The binder covers a mostly helical surface of methylated-DNA--protein-cysteine methyltransferase, a DNA repair protein. Small and hydrophobic residues line the middle of this surface, with arginines and a stretch of loop around the edges.

Target sequence: MPSGTMSRMSEELPAYAERVLEVTERIPPGRVMTYGDVAEWLGEGGPRQVGRVMALYGGAVPWWRVVRADGVPLPGSERRALEHYRTEGTPLRETPSGEPRIAMRRARWDGRDERDGGDEAHI

Starting minibinder, 67 residues: SEEILRQFLELFDEIWDGPGEVSEAETERLRELAEESGYDFEFILGIATMRAQEEAEKRRRAAERNQ

Predicted starting complex, target first:
């Protein structure tokens, strides 16, 4: 079949998955992106499509760095995620109930390669 | 392998679009697929439910204020 018909965009999960996993590996330790941030970085798909990839293949990459927009650690994997956040220095905050959340304003990566400089200290 | 992937994606989408609480039947189906494929059940479930759980929490807070 010619490759241009009914294109394999949504059905070519392995190729899309490689792109999602590559972005995930580029997120610096101590920083995070939301599922929507990853899709926006790629210019393709949305939170669902990124979620599918992470669910299937995310175990091989720093999956804890791709997170919910509200900063809540991944349900069912909270302990494992928190161990990584503490090791990496990912900014956390506490809810009134005492449950930790990612401090998204401080932790969210803008998608640019990490540079020397104190921009994060500027706040 | 391709059939298992297709079944996984169908179930993932059902859970993603659902109300945030997963039935015992859906849980068992996901567990079986995860075991057959080597996928991590709890990891998958957490991701598949995240959007619905955020929406449910938002609605719960709104309902509490209307009481």
């Amino acid at each position: 079949m010619p490759s241009g018909t009914m294109s394999r965009m949504s059905e070519e999960l392995p190729a899309y998955a490689e792109r999602v996993l590559e972005v995930t590996e580029r997120i610096p330790p101590g920083r995070v992106m939301t599922y929507g941030d990853v899709a926006e970085w790629l210019g393709e798909g949305g939170p669902r499509q990124v979620g599918r990839v992470m669910a299937l293949y995310g175990g091989a990459v720093p999956w804890w760095r791709v997170v919910r927009a509200d900063g809540v650690p991944l349900p069912g994997s909270e302990r494992r995620a928190l161990e990584h956040y503490r090791t990496e220095g990912t900014p956390l905050r506490e809810t009134p109930s005492g449950e930790p959340r990612i401090a998204m304003r401080r932790a969210r990566w803008d998608g640019r390669d990490e540079r020397d400089g104190g921009d994060e200290a500027h706040i | 392998s391709e059939e298992i992937l297709r079944q996984f994606l169908e179930l993932f989408d059902e859970i993603w679009d659902g109300p945030g609480e997963v039935s015992e039947a859906e849980t068992e189906r996901l567990r079986e697929l995860a075991e057959e494929s080597g996928y991590d059940f709890e990891f998958i479930l957490g991701i598949a439910t995240m959007r619905a759980q955020e929406e449910a929490e938002k609605r719960r807070r709104a309902a509490e204020r209307n009481q």

Every structure and outcome here is a computed prediction, and none has been measured in an experiment.

At the start, the binder's first helix lays F8, L9, F12 and W16 along the target helix that runs from P47 past L56, while binder D13 and D17 form salt bridges with its arginines. The binder's third helix contributes F43, I47 and M50. Each mutant is built from the working design, the best so far, and compared with it.

The first mutant combines E to S at position 42, I to L at position 47 and E to M at position 54, and I'd call it neutral for predicted binding. Binder L47 keeps most of the isoleucine's partners, and S42 rests against target G76. The new methionine gives up a salt bridge to target R68 and a hydrogen bond to the D70 backbone, but also removes a negative charge beside D70, so the effects may cancel. The starting design stays.

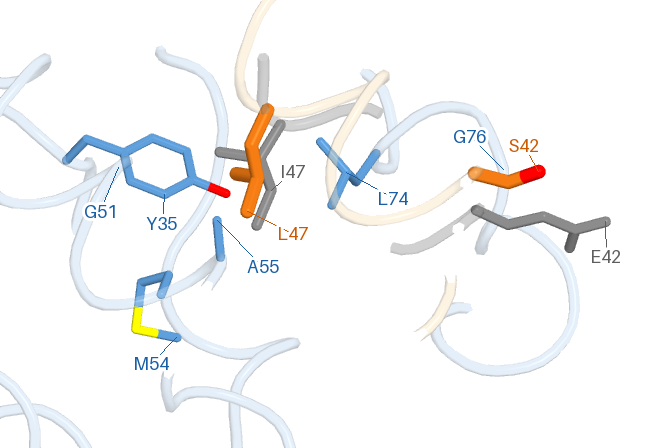
I to L at position 47 and E to S at position 42, with old side chains gray, new ones orange, and target Y35, M54, A55, L74 and G76 blue. Only one of the repeated predictions is pictured each time, with dashes for its possible hydrogen bonds; the text goes by what most predictions agree on, which may be fewer bonds.

Carrying Y to F at position 39 and R to F at position 51, the binder forms a stronger predicted interaction than the working design. Binder F39 keeps target L56 and adds Y57. Binder R51 had no stable partner, whereas the phenylalanine meets target Y35, P47 and G51. Either ring could help by covering more nonpolar surface, and both are carried forward.

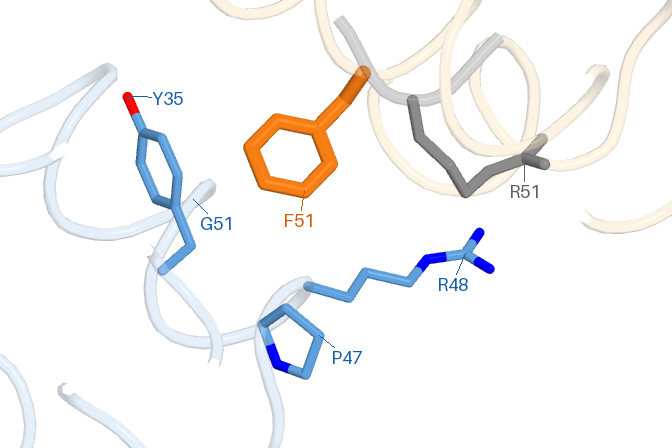
R to F at position 51, with target Y35, P47, R48 and G51.

With D to S at position 17 and I to A at position 44, predicted affinity falls sharply. The serine loses the salt bridge to target R48. Binder A44 sits against target A55, where the isoleucine grazed both A55 and L56. The missing charge pair is a plausible cause, though the smaller side chain at 44 may also matter.

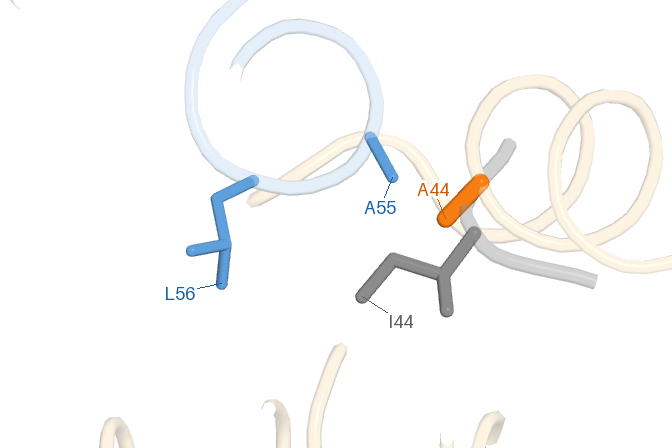
I to A at position 44, with target A55 and L56.

Set against the working design, the mutant with E to L at position 54 is predicted to bind better. By now the glutamate only brushes target R68 and A69. The leucine settles against R68, and binder M50 gains target L74. A nonpolar side chain probably suits the arginine's hydrocarbon stem better than a poorly paired acid does. The leucine is kept.

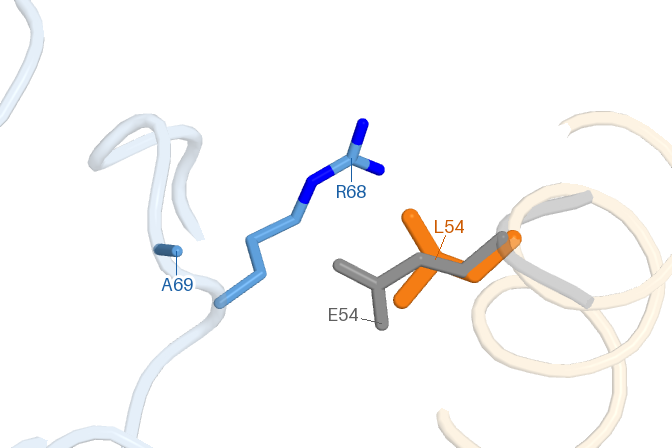
E to L at position 54, with target R68 and A69.

I'd call F to W at position 12 a heavy loser for predicted binding. The larger ring keeps target R52 and A55 but trades L56 for G51. Binder W16 loses target R52, and binder F51 and E55 lose a contact and a salt bridge, respectively, with target R48. The extra bulk seems to unsettle the neighboring side chains.

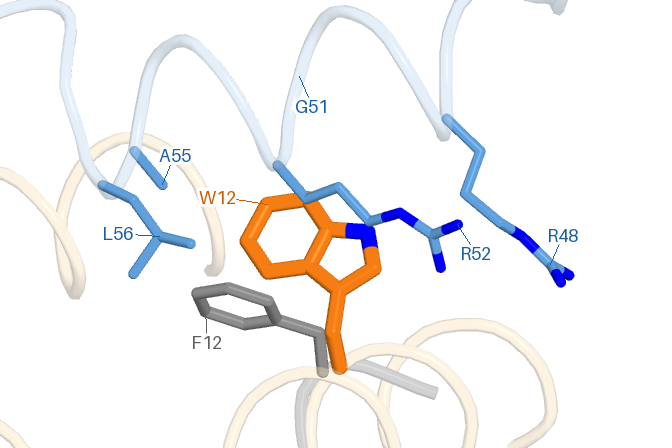
F to W at position 12, with target G51, R52, A55 and L56.

Carrying F to L at position 51, the binder forms a weaker modelled interaction. The phenylalanine spans target Y35, P47, R48 and G51, while leucine reaches only G51. Hydrophobicity alone appears insufficient here, and the breadth of the ring probably matters.

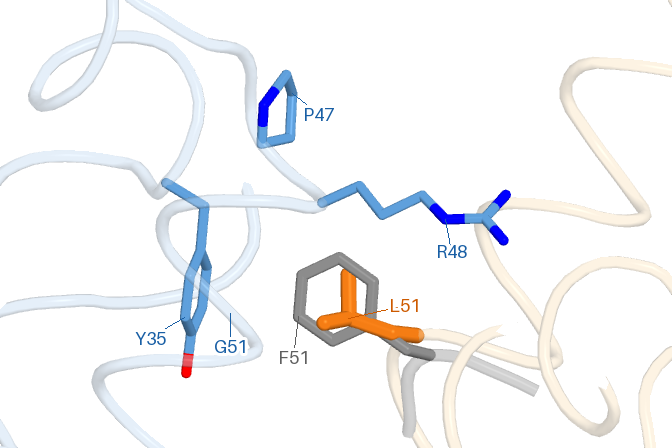
F to L at position 51, with target Y35, P47, R48 and G51.

When the binder takes L to G at position 5, F to R at position 12 and F to Y at position 39, its expected affinity drops steeply. Position 5 lets go of target L13, position 12 loses target R52, A55 and L56, and the tyrosine exchanges target Y57 for R8. Binder D13 also loses its salt bridge to target R48. Stripping the first helix's hydrophobic face and placing a positive charge near target R52 are likely costs, but no single mutation can be blamed.

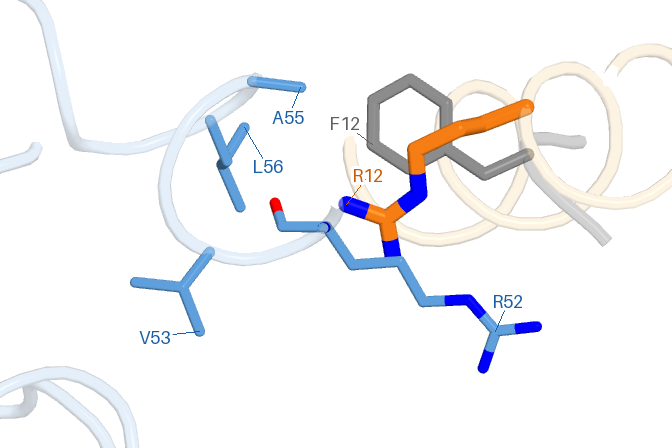
F to R at position 12, with target R52, V53, A55 and L56.

The mutant with R to H at position 6, F to M at position 8 and D to Y at position 17 is far inferior to the working design in predicted binding. Position 6 moves from target S10 to M6, and binder M8 still meets target L56. The tyrosine merely skims target R48, which loses its salt bridges to both binder D17 and D13. Lost charge pairing is again a likely contributor.

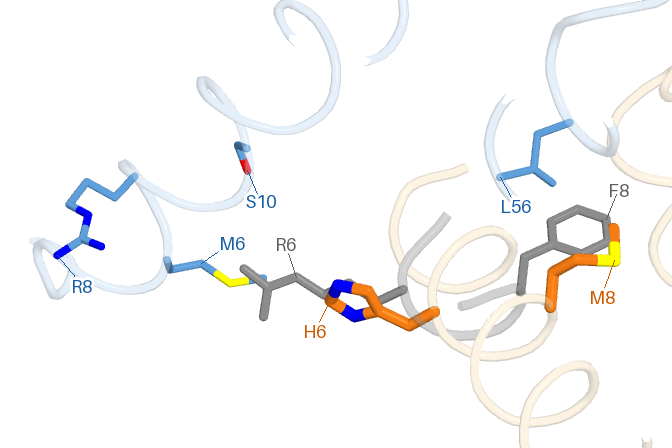
R to H at position 6 and F to M at position 8, with target M6, R8, S10 and L56.

I'd call the combination of E to K at position 2, G to K at position 46 and A to V at position 48 a winner for predicted binding. Where glycine hardly reached the target loop, binder K46 lies along L74 and G76 and hydrogen bonds to S77 and the G76 backbone, despite the like charge of target R80 nearby. Binder position 2 only grazes target S10, and position 48 has no lasting contact, before or after. The loop contacts are the most visible change, but the credit cannot be divided. All three mutations are carried forward.

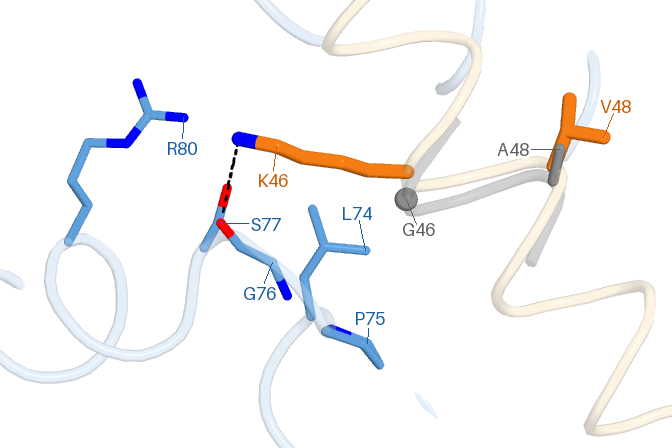
G to K at position 46 and A to V at position 48, with target L74, G76, S77 and R80.

Carrying F to L at position 43, the binder roughly matches the working design in computed binding. Leucine keeps target G58 but loses G59, W63 and L74. The contacts do not readily explain why this costs so little. The phenylalanine stays.

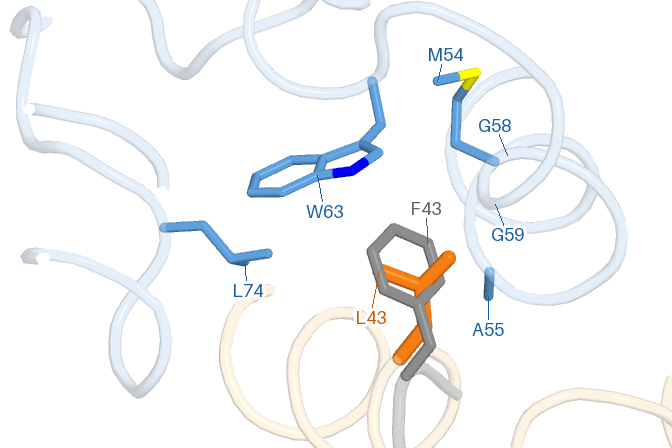
F to L at position 43, with target G58, G59, W63 and L74.

With M to E at position 50 and L to E at position 54, modelled affinity falls a long way. Binder M50 covered target Y35, R68, L74 and P75, and its replacement keeps only L74. Binder E54 still touches target R68 and hydrogen bonds to the A69 backbone, but neither acid forms a salt bridge. Partly burying unpaired charges while giving up nonpolar contact probably explains the loss.

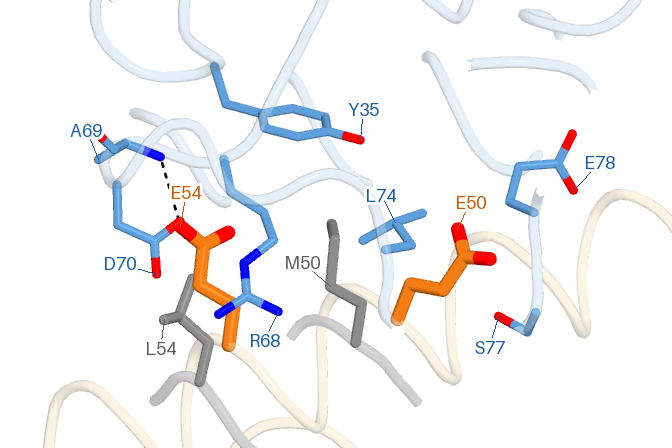
M to E at position 50 and L to E at position 54, with target Y35, R68, A69 and L74.

The mutant with L to I at position 5 and L to G at position 9 is about level with the working design in predicted binding. Position 5 leaves target S10 and L13 for glancing contact with L56 and Y57, and position 9 loses target M9, L13 and R52. This end of the interface may contribute little. Neither mutation is kept.

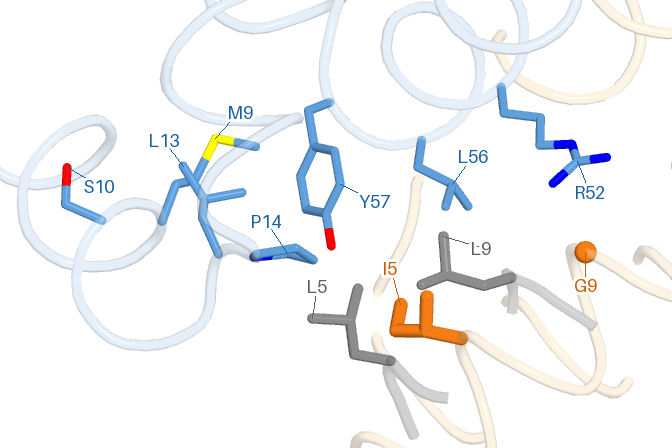
L to I at position 5 and L to G at position 9, with target M9, S10, L13, R52, L56 and Y57.

I'd call D to P at position 17 a loser for expected binding. Proline touches target R48 but cannot replace the salt bridge. The binder also shifts on the target, with its L9 leaving target L13 and R52 for L56. Both the lost charge and proline's constraint on the helical backbone may contribute.

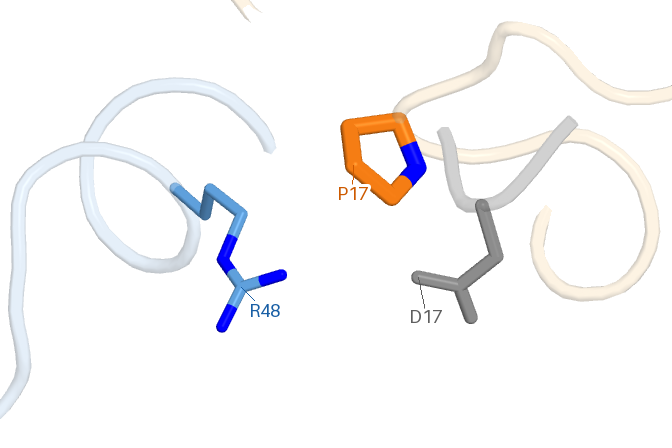
D to P at position 17, with target R48 and the old binder laid onto the new pose.

Carrying E to W at position 3 and W to Y at position 16, the binder forms a predicted interaction on a par with the working design's. Position 3 stays clear of the target. Binder Y16 loses target P47 but holds R48, suggesting that a smaller aromatic ring can serve there. The working design is unchanged.

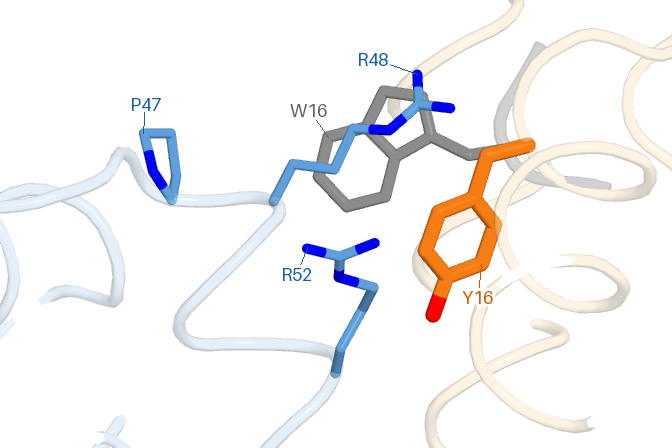
W to Y at position 16, with target P47, R48 and R52.

When the binder takes F to M at position 43 and K to G at position 46, its computed affinity holds steady. The methionine keeps target W63 and gains A55 while losing G58, G59 and L74. The glycine gives up the hydrogen bonds to target G76 and S77, which cautions against crediting the earlier gain to binder K46 alone. Neither mutation is adopted.

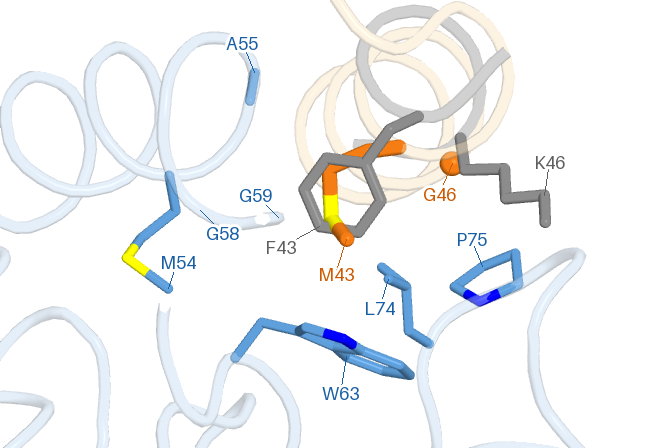
F to M at position 43 and K to G at position 46, with target A55, G58, W63, L74 and P75.

Set against the working design, the mutant with K to R at position 46 and L to V at position 54 is indistinguishable in predicted binding. Arginine reproduces the lysine's hydrogen bonds to target G76 and S77, and valine still leans on target R68. Both swaps preserve the local chemistry, and neither is carried forward.

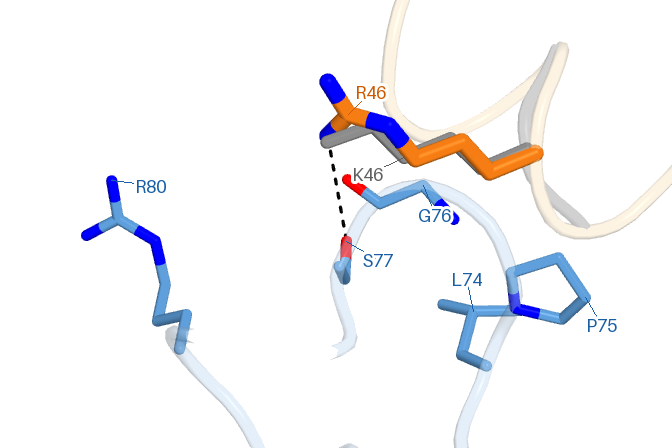
K to R at position 46, with target L74, G76, S77 and R80.

I'd call K to N at position 2 neutral for modelled binding. The lysine brushes target S10, and the asparagine brushes S10 and E11. A positive charge seems unnecessary at this peripheral position, and the working design stands.

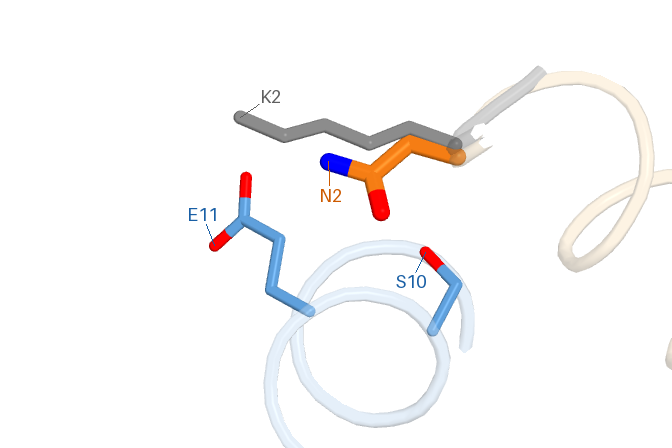
K to N at position 2, with target S10 and E11.

The best design overall carries E to K at position 2, Y to F at 39, G to K at 46, A to V at 48, R to F at 51 and E to L at 54. It is predicted to bind far better than the starting design, and its interface is modelled with confidence.

Final sequence: SKEILRQFLELFDEIWDGPGEVSEAETERLRELAEESGFDFEFILKIVTMFAQLEAEKRRRAAERNQ

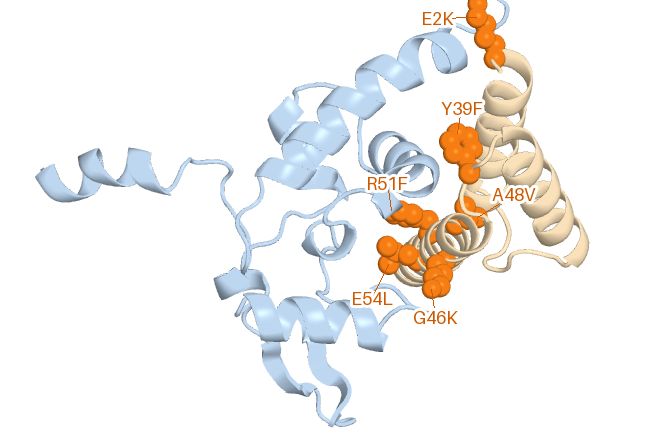
The whole final complex, with the target pale blue, the binder pale orange and the side chains that differ from the start as orange spheres.

The predictions favor a binder that covers the target helix from P47 to Y57 with nonpolar side chains and pairs its arginines with acids. On the binder's first helix, that means phenylalanine at 12 against target G51 and R52, an aromatic ring at 16, and aspartates at 13 and 17 facing target R48. On the third helix, they favor phenylalanine at 51 over target Y35 and G51, methionine at 50, and an aliphatic residue such as leucine at 54 beside target R68. Binder F39 and a long basic side chain at 46 fit well, though neither is shown to help alone, and binder positions 2, 3, 9 and 43 tolerate the substitutions tried. The changes to avoid, some seen only in combination, are tryptophan or arginine at 12, loss of the acid at 17, leucine in place of the ring at 51, and acids together at 50 and 54.